Substitutions in a minibinder against ribosomal-protein-S18p-alanine acetyltransferase

The target, an acetyltransferase from Hyphomicrobiales: MIFDRLWRPPSDAHVIPLRPDHARAMAALHAEAFARPWSAADLEAMTIDPMIVGDGLFLGRDRQPSGFALSRAVLDEAEILTVVIARRHHGKGFGKTLLAAHLGRVMARGVTDIFLEVEEGNRPAIALYEAFDFLHTGRRESYYVKTDGRRVAAQLMRRSSS

The starting 71-residue minibinder: MSERMRELVAVGLERVAELLRKQPNVRKFVVLILPDRDDDSVTVYVTLFFEGDDDDPQVVEFGEITEEDLQ

Backbone model:
Amino acid sequence: MIFDRLWRPPSDAHVIPLRPDHARAMAALHAEAFARPWSAADLEAMTIDPMIVGDGLFLGRDRQPSGFALSRAVLDEAEILTVVIARRHHGKGFGKTLLAAHLGRVMARGVTDIFLEVEEGNRPAIALYEAFDFLHTGRRESYYVKTDGRRVAAQLMRRSSS
Amino acid sequence: MSERMRELVAVGLERVAELLRKQPNVRKFVVLILPDRDDDSVTVYVTLFFEGDDDDPQVVEFGEITEEDLQ
């Protein structure tokens, strides 16, 4: 390994493109994080959609992801649709590992502008995006539904390479 | 950007150059440079794509680059 002096790897984490057979694990992860989870069928369709960039975080020799990210890329713009890490793996830097690799693949398509909407009050997600130079650009009232039924605002964030 | 921060970024970029010289099969790469003014540090991520655009990319992190690295 020629990187061993300069490399600070996450321990056993790998980021690889999502496949349709990951959809059930993705649905379980999404349901853990969101009150209105996406179905396995919808997630499966996203994994084969040519405008969707999908990346999974895999630990050790696991064949199913412990986190994932999906973005829709069209021309020079992309929207991050979701970033999810299994709750038991929060606080270990895996969000940064996943997002660094995912943004690398999105930008490799020629994307220069990336935007997203994130629940206001989701401090870990907002801090993650801020660490990757996403800036706050706006706010939408009563946008997300919490697991207890309350509606909360969305923060709009954007990163531009130019 | 302060002079110190520019120097830290330059260290990060030199490490990227060093990495690339050792990777003869890289076809494409993306560099993310993330200064942190609160910590006076820079983190750099490099995503390397090897022969075949659908190959599994590798991400290399150079961080935290700090004033100690300017010596």

The site lay mainly on target helices, where A100, A101, G104 and A108 sat alongside R105, M107 and F132. Three binder strands covered this surface, while the binder's first helix reached the target's N-terminus. All structures and outcomes here were computed from predicted interfaces, not measured. Each mutant was built on the current lead, initially the starting design, and its substitutions were kept only if it became the new lead.

In Q23H/V60M, written from here on in the form Q23->H/V60->M, the original binder residues touched target F3 and W7, respectively. The predicted interaction was neither stronger nor weaker than the current lead's. The pose shifted, H23 had no steady contact, and M60 met target A101, perhaps an even trade.

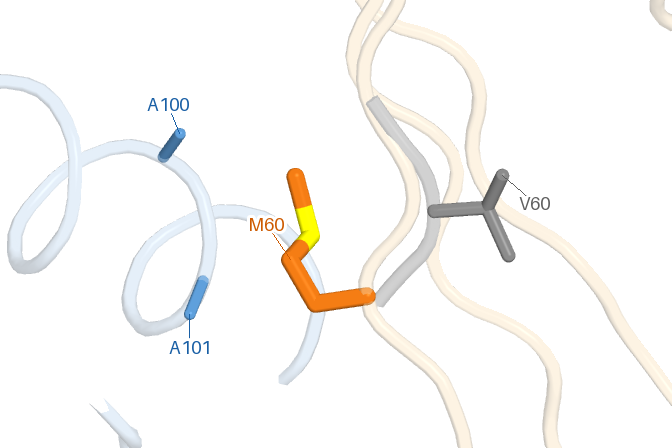
V60->M near target A100 and A101, with the old binder laid onto the new pose (old side chain gray, new orange, target residues blue). These views use one predicted model apiece and draw its polar contacts as dashes; only those that persist from model to model count as bonds in the text.

L19->K replaced a helix leucine resting on target F3. Predicted affinity matched the current lead's. In a shifted pose the lysine lay against target W7, where its long aliphatic stem may have stood in for leucine.

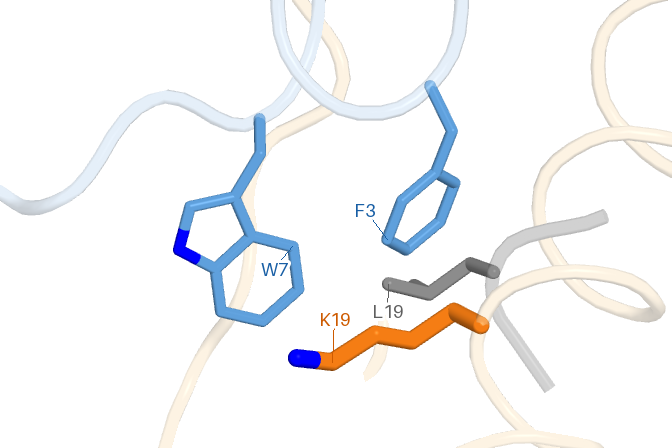
L19->K with target F3 and W7.

G52->D/V59->F changed a loop glycine without steady contacts and a third-strand valine on target A101. The modelled interface was likely better, and this mutant became the current lead. D52 stayed free, but the binder shifted, F59 covered target A100 and A101, and L32 also reached A100. A flat ring plausibly suited these small alanines, though neither substitution was tested alone.

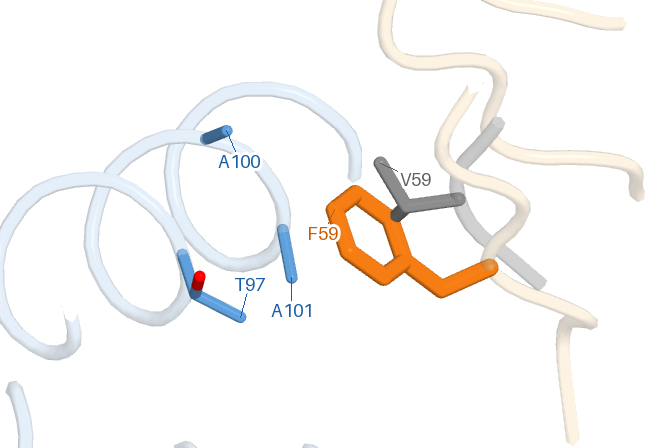
V59->F with target T97, A100 and A101.

K22->I altered a helix lysine that now touched target F3. The computed interaction was about as strong as the current lead's. I22 made no lasting contact, suggesting that the lysine's had contributed little.

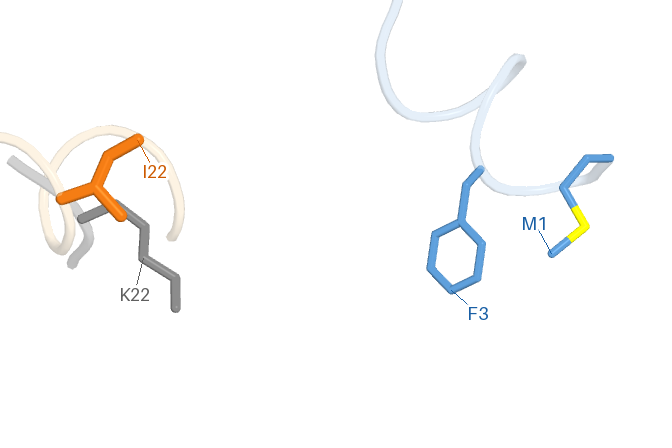
K22->I with target M1 and F3.

L32->N put an amide in place of a first-strand leucine lying against target A100, M107 and F132. Predicted affinity fell far below the current lead's. No reliable pose emerged, probably because a polar group was costly to bury in this hydrophobic patch.

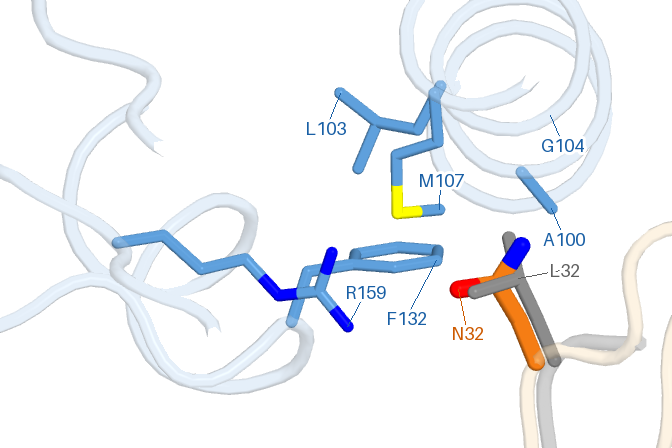
L32->N with target A100, M107 and F132.

E18->L/L34->P replaced a helix glutamate grazing target L6 and a first-strand leucine on target F132. The modelled interface was likely worse than the current lead's. L18 had no steady partner, while P34 still met F132. Proline lacks a backbone NH and may have disturbed the strand, though its effect was not isolated.

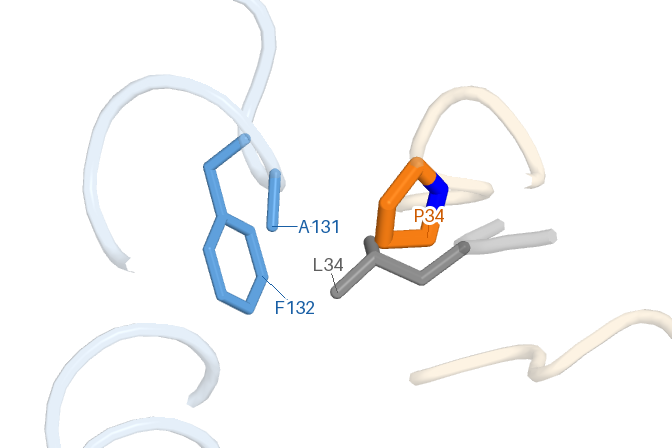
L34->P with target A131 and F132.

L19->V/L32->M/F59->V changed the residue on target W7, the one in the M107 patch, and the ring over target A100 and A101. Together they left the predicted interaction about level with the current lead's. The pose moved and M32 added target L103, but V19 lost W7 and V59 kept only A101. Gains and losses may have cancelled.

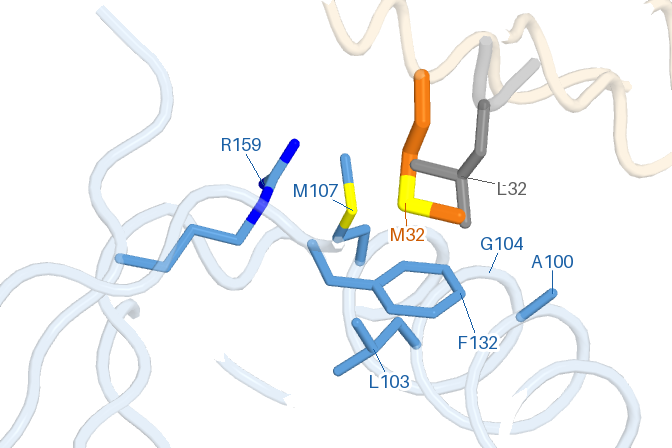
L32->M with target A100, L103, M107 and F132.

L19->S/T47->Y replaced the leucine on target W7 and a second-strand threonine brushing target A101 and G104. Expected affinity dropped sharply relative to the current lead. The binder could not be placed with confidence. Tyrosine may have been too large so near the target helix, although the serine could share the blame.

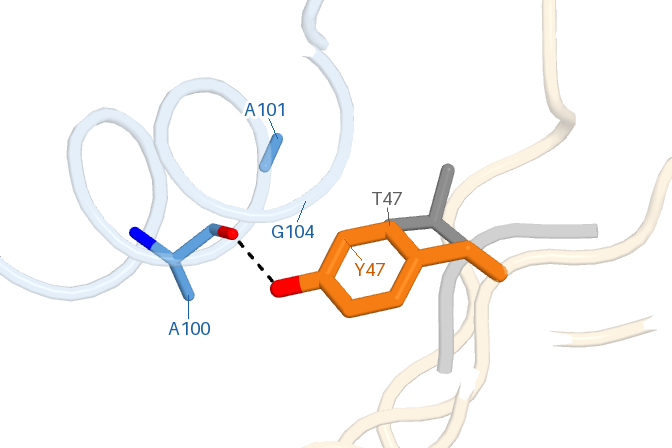
T47->Y with target A100, A101 and G104.

V30->I/Y45->F/V60->A spanned all three strands: V30 touched target G104, M107 and A108, Y45 touched target A100, and V60 touched target W7. The computed interface was likely worse than the current lead's. With no dependable pose, the effects of added bulk, a missing hydroxyl and a shortened side chain could not be separated.

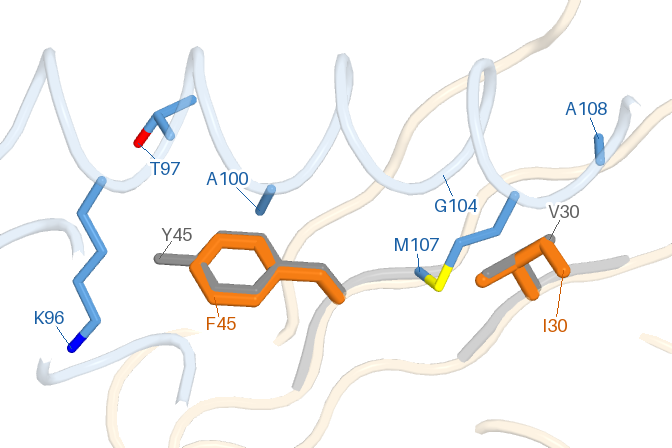
V30->I/Y45->F with target K96, A100, G104, M107 and A108.

L34->F enlarged the leucine on target F132. This weakened the predicted interaction relative to the current lead. F34 still touched F132, but binder L32 no longer did, so the ring may have displaced its neighbor.

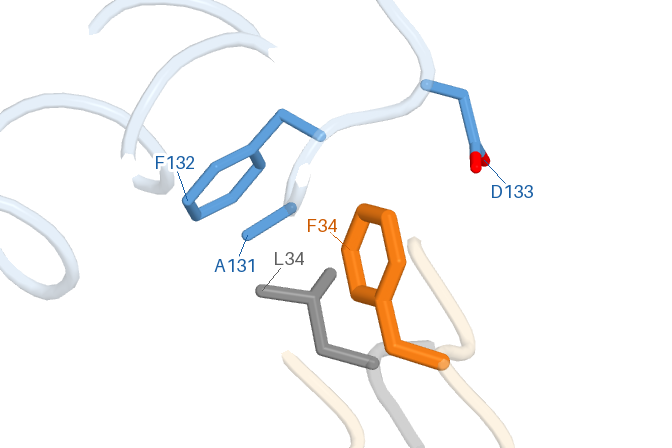
L34->F with target A131, F132 and D133.

L32->F enlarged the leucine on target A100, M107 and F132. Predicted affinity increased, and the mutant became the current lead. F32 kept those partners and added target L103. As the pose shifted, binder Y45 reached target K96 and V30 left target A108. The ring probably filled the hydrophobic patch more completely than leucine had.

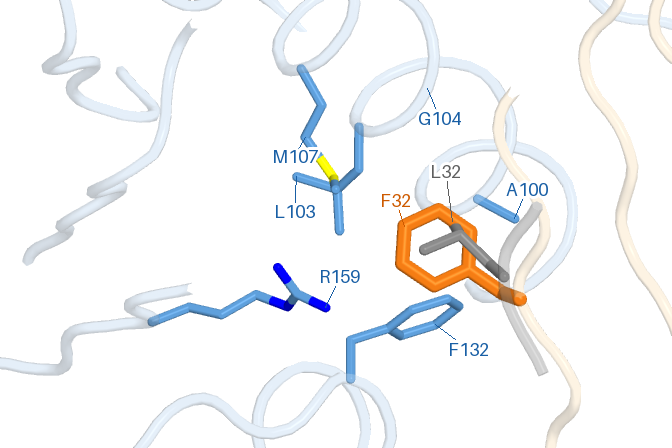
L32->F with target A100, L103, M107 and F132.

Y45->W exchanged the second-strand tyrosine lying on target K96, T97 and A100. The modelled interface was likely poorer than the current lead's. W45 retained K96 and A100, while T97 met binder F59 instead. The broader indole may have fitted this spot less well.

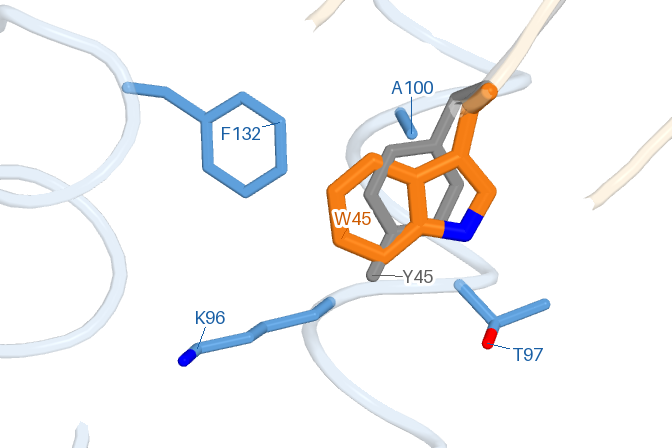
Y45->W with target K96, T97 and A100.

D53->G/P57->H replaced a loop aspartate with no steady partner and a third-strand proline on target R105. The predicted interaction grew stronger, making this the current lead. H57 touched target P17 as well as R105, and G53 grazed target A108. The binder's unchanged D54 formed salt bridges with target R105 and R109, perhaps because a more flexible backbone let it turn toward them.

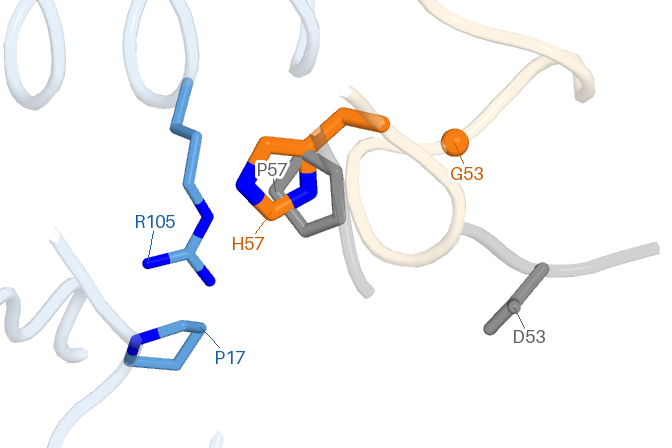
D53->G/P57->H with target P17 and R105.

K28->M/Y45->S changed a first-strand lysine hydrogen-bonded to the backbone of target A108, and the tyrosine on target K96, T97 and A100. Computed affinity was far lower than the current lead's. M28 touched A108 without the hydrogen bond, S45 scarcely reached A100, and binder D54 lost its salt bridges. Any of these losses could have mattered.

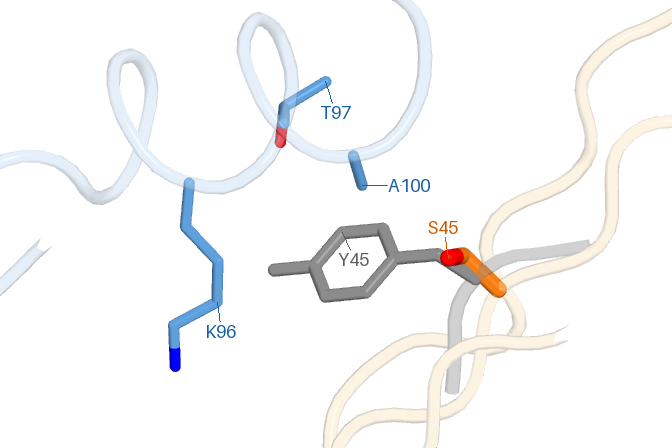
Y45->S with target K96, T97 and A100.

V30->Y/Q58->M/I65->M replaced the valine on target G104 and M107 and two residues without steady contacts. The modelled interface was likely much worse than the current lead's. Y30 hydrogen-bonded to the backbone of target M107, M58 met target A101 and R105, and M65 met target W7. However, the pose shifted and binder D54's salt bridges broke, which may have outweighed the new contacts.

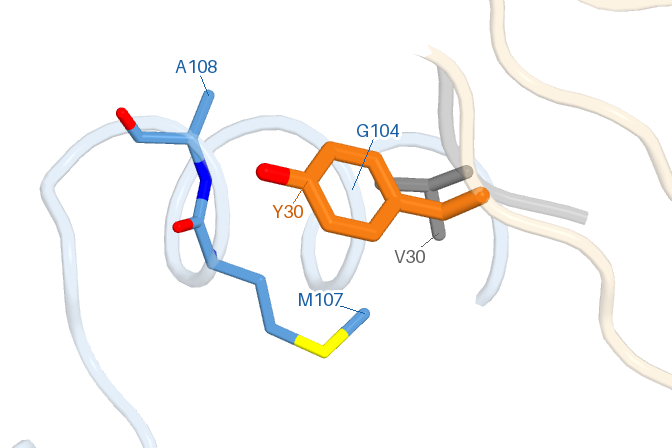
V30->Y with target G104, M107 and A108.

L19->N/F59->L altered a helix leucine, by now without a steady partner, and the ring on target T97, A100 and A101. The predicted interaction was far weaker than the current lead's. The binder shifted, with N19 on target F3 and L6, L59 on target I2, and D54's salt bridges gone. Losing the ring may have loosened the third strand's seating.

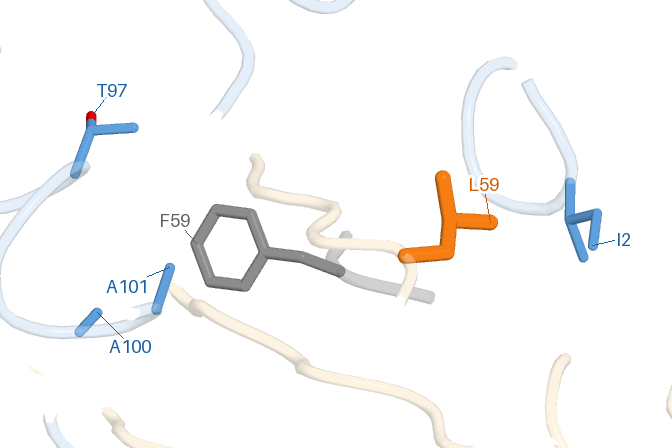
F59->L with target I2, T97, A100 and A101.

F32->G/F49->L changed the ring in the target's M107 patch and a second-strand ring on target G104, R105 and A108. Expected affinity decreased steeply from the current lead's. No trustworthy pose was found. Glycine presumably left the patch unfilled, though the share due to L49 was unknown.

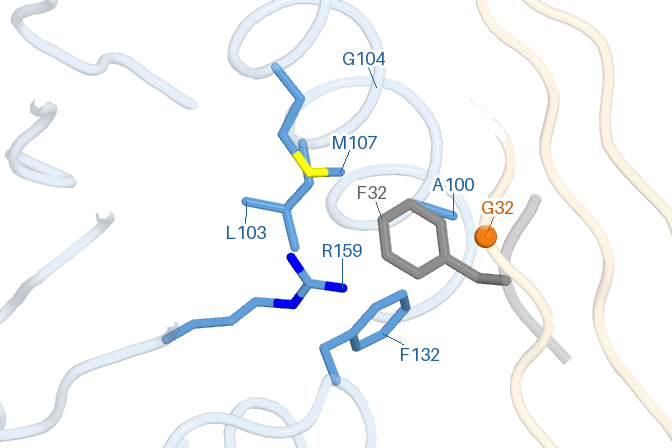
F32->G with target A100, L103, M107 and F132.

V31->A/S41->V/T43->S changed three strand residues, none in steady contact with the target. The computed interface was likely better, and the mutant became the current lead. Of the three, only S43 reached the target, brushing K96. Elsewhere, binder E61 gained target T97, while L34 lost K96 and G63 lost a backbone hydrogen bond to target R8. These contacts did not clearly explain the gain.

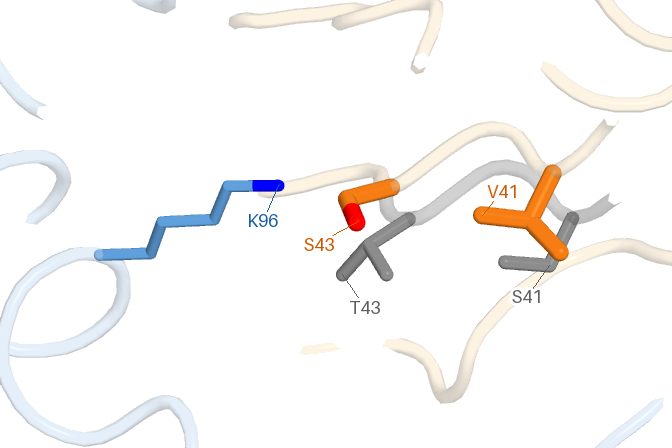
S41->V/T43->S with target K96.

E61->N/I65->V replaced a third-strand glutamate, which touched target P10 and hydrogen-bonded to target T97, and a loop isoleucine without steady contacts. The predicted interaction was neither stronger nor weaker than the current lead's. N61 only grazed T97, V65 stayed free, and binder D54 lost its bridge to target R105. New contacts from binder L34 and Y45 to target K96 and T97, respectively, may have compensated.

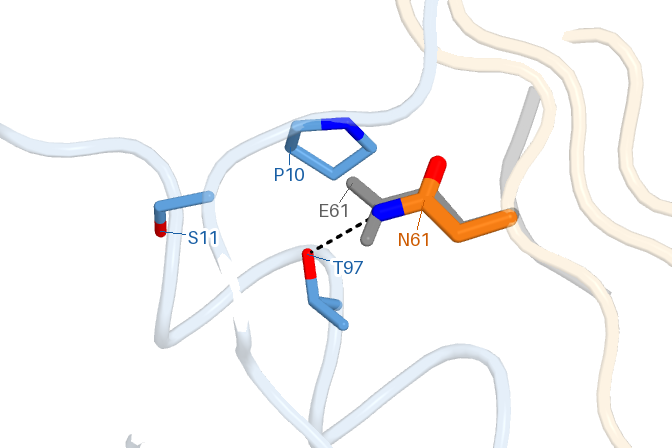
E61->N with target P10, S11 and T97.

The best design carried V31->A/L32->F/S41->V/T43->S/G52->D/D53->G/P57->H/V59->F. Its interface was confidently modelled, and it was predicted to bind far better than the start.

Its sequence: MSERMRELVAVGLERVAELLRKQPNVRKFVAFILPDRDDDVVSVYVTLFFEDGDDDHQFVEFGEITEEDLQ

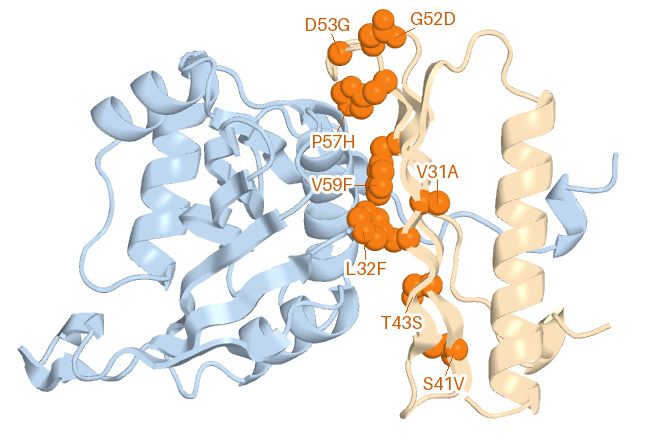
The final complex, with the target pale blue, the binder pale orange and side chains that differ from the start as orange spheres.

Overall, the predictions favored a sheet that laid aromatic rings over the target's small helical residues. The clearest case was binder F32, against target A100, L103, M107 and F132. Binder F59 covered target T97, A100 and A101, F49 covered target G104, R105 and A108, and Y45 lay on target K96 and A100. Beside these rings, the best design retained the smaller aliphatic V30 and L34.

Around that core, the favored design had polar partners: binder K28 for the backbone of target A108, H57 beside target P17 and R105, and an acidic D54 for target R105 and R109. Binder positions 19, 22, 23 and 61 tolerated some change.

The predictions argued against a polar residue at binder position 32 and against larger rings at 34 or 45. With less certainty, because other substitutions came along, they also disfavored glycine at 32, proline at 34, serine at 45, leucine at 59 and extra bulk at 30 or 47.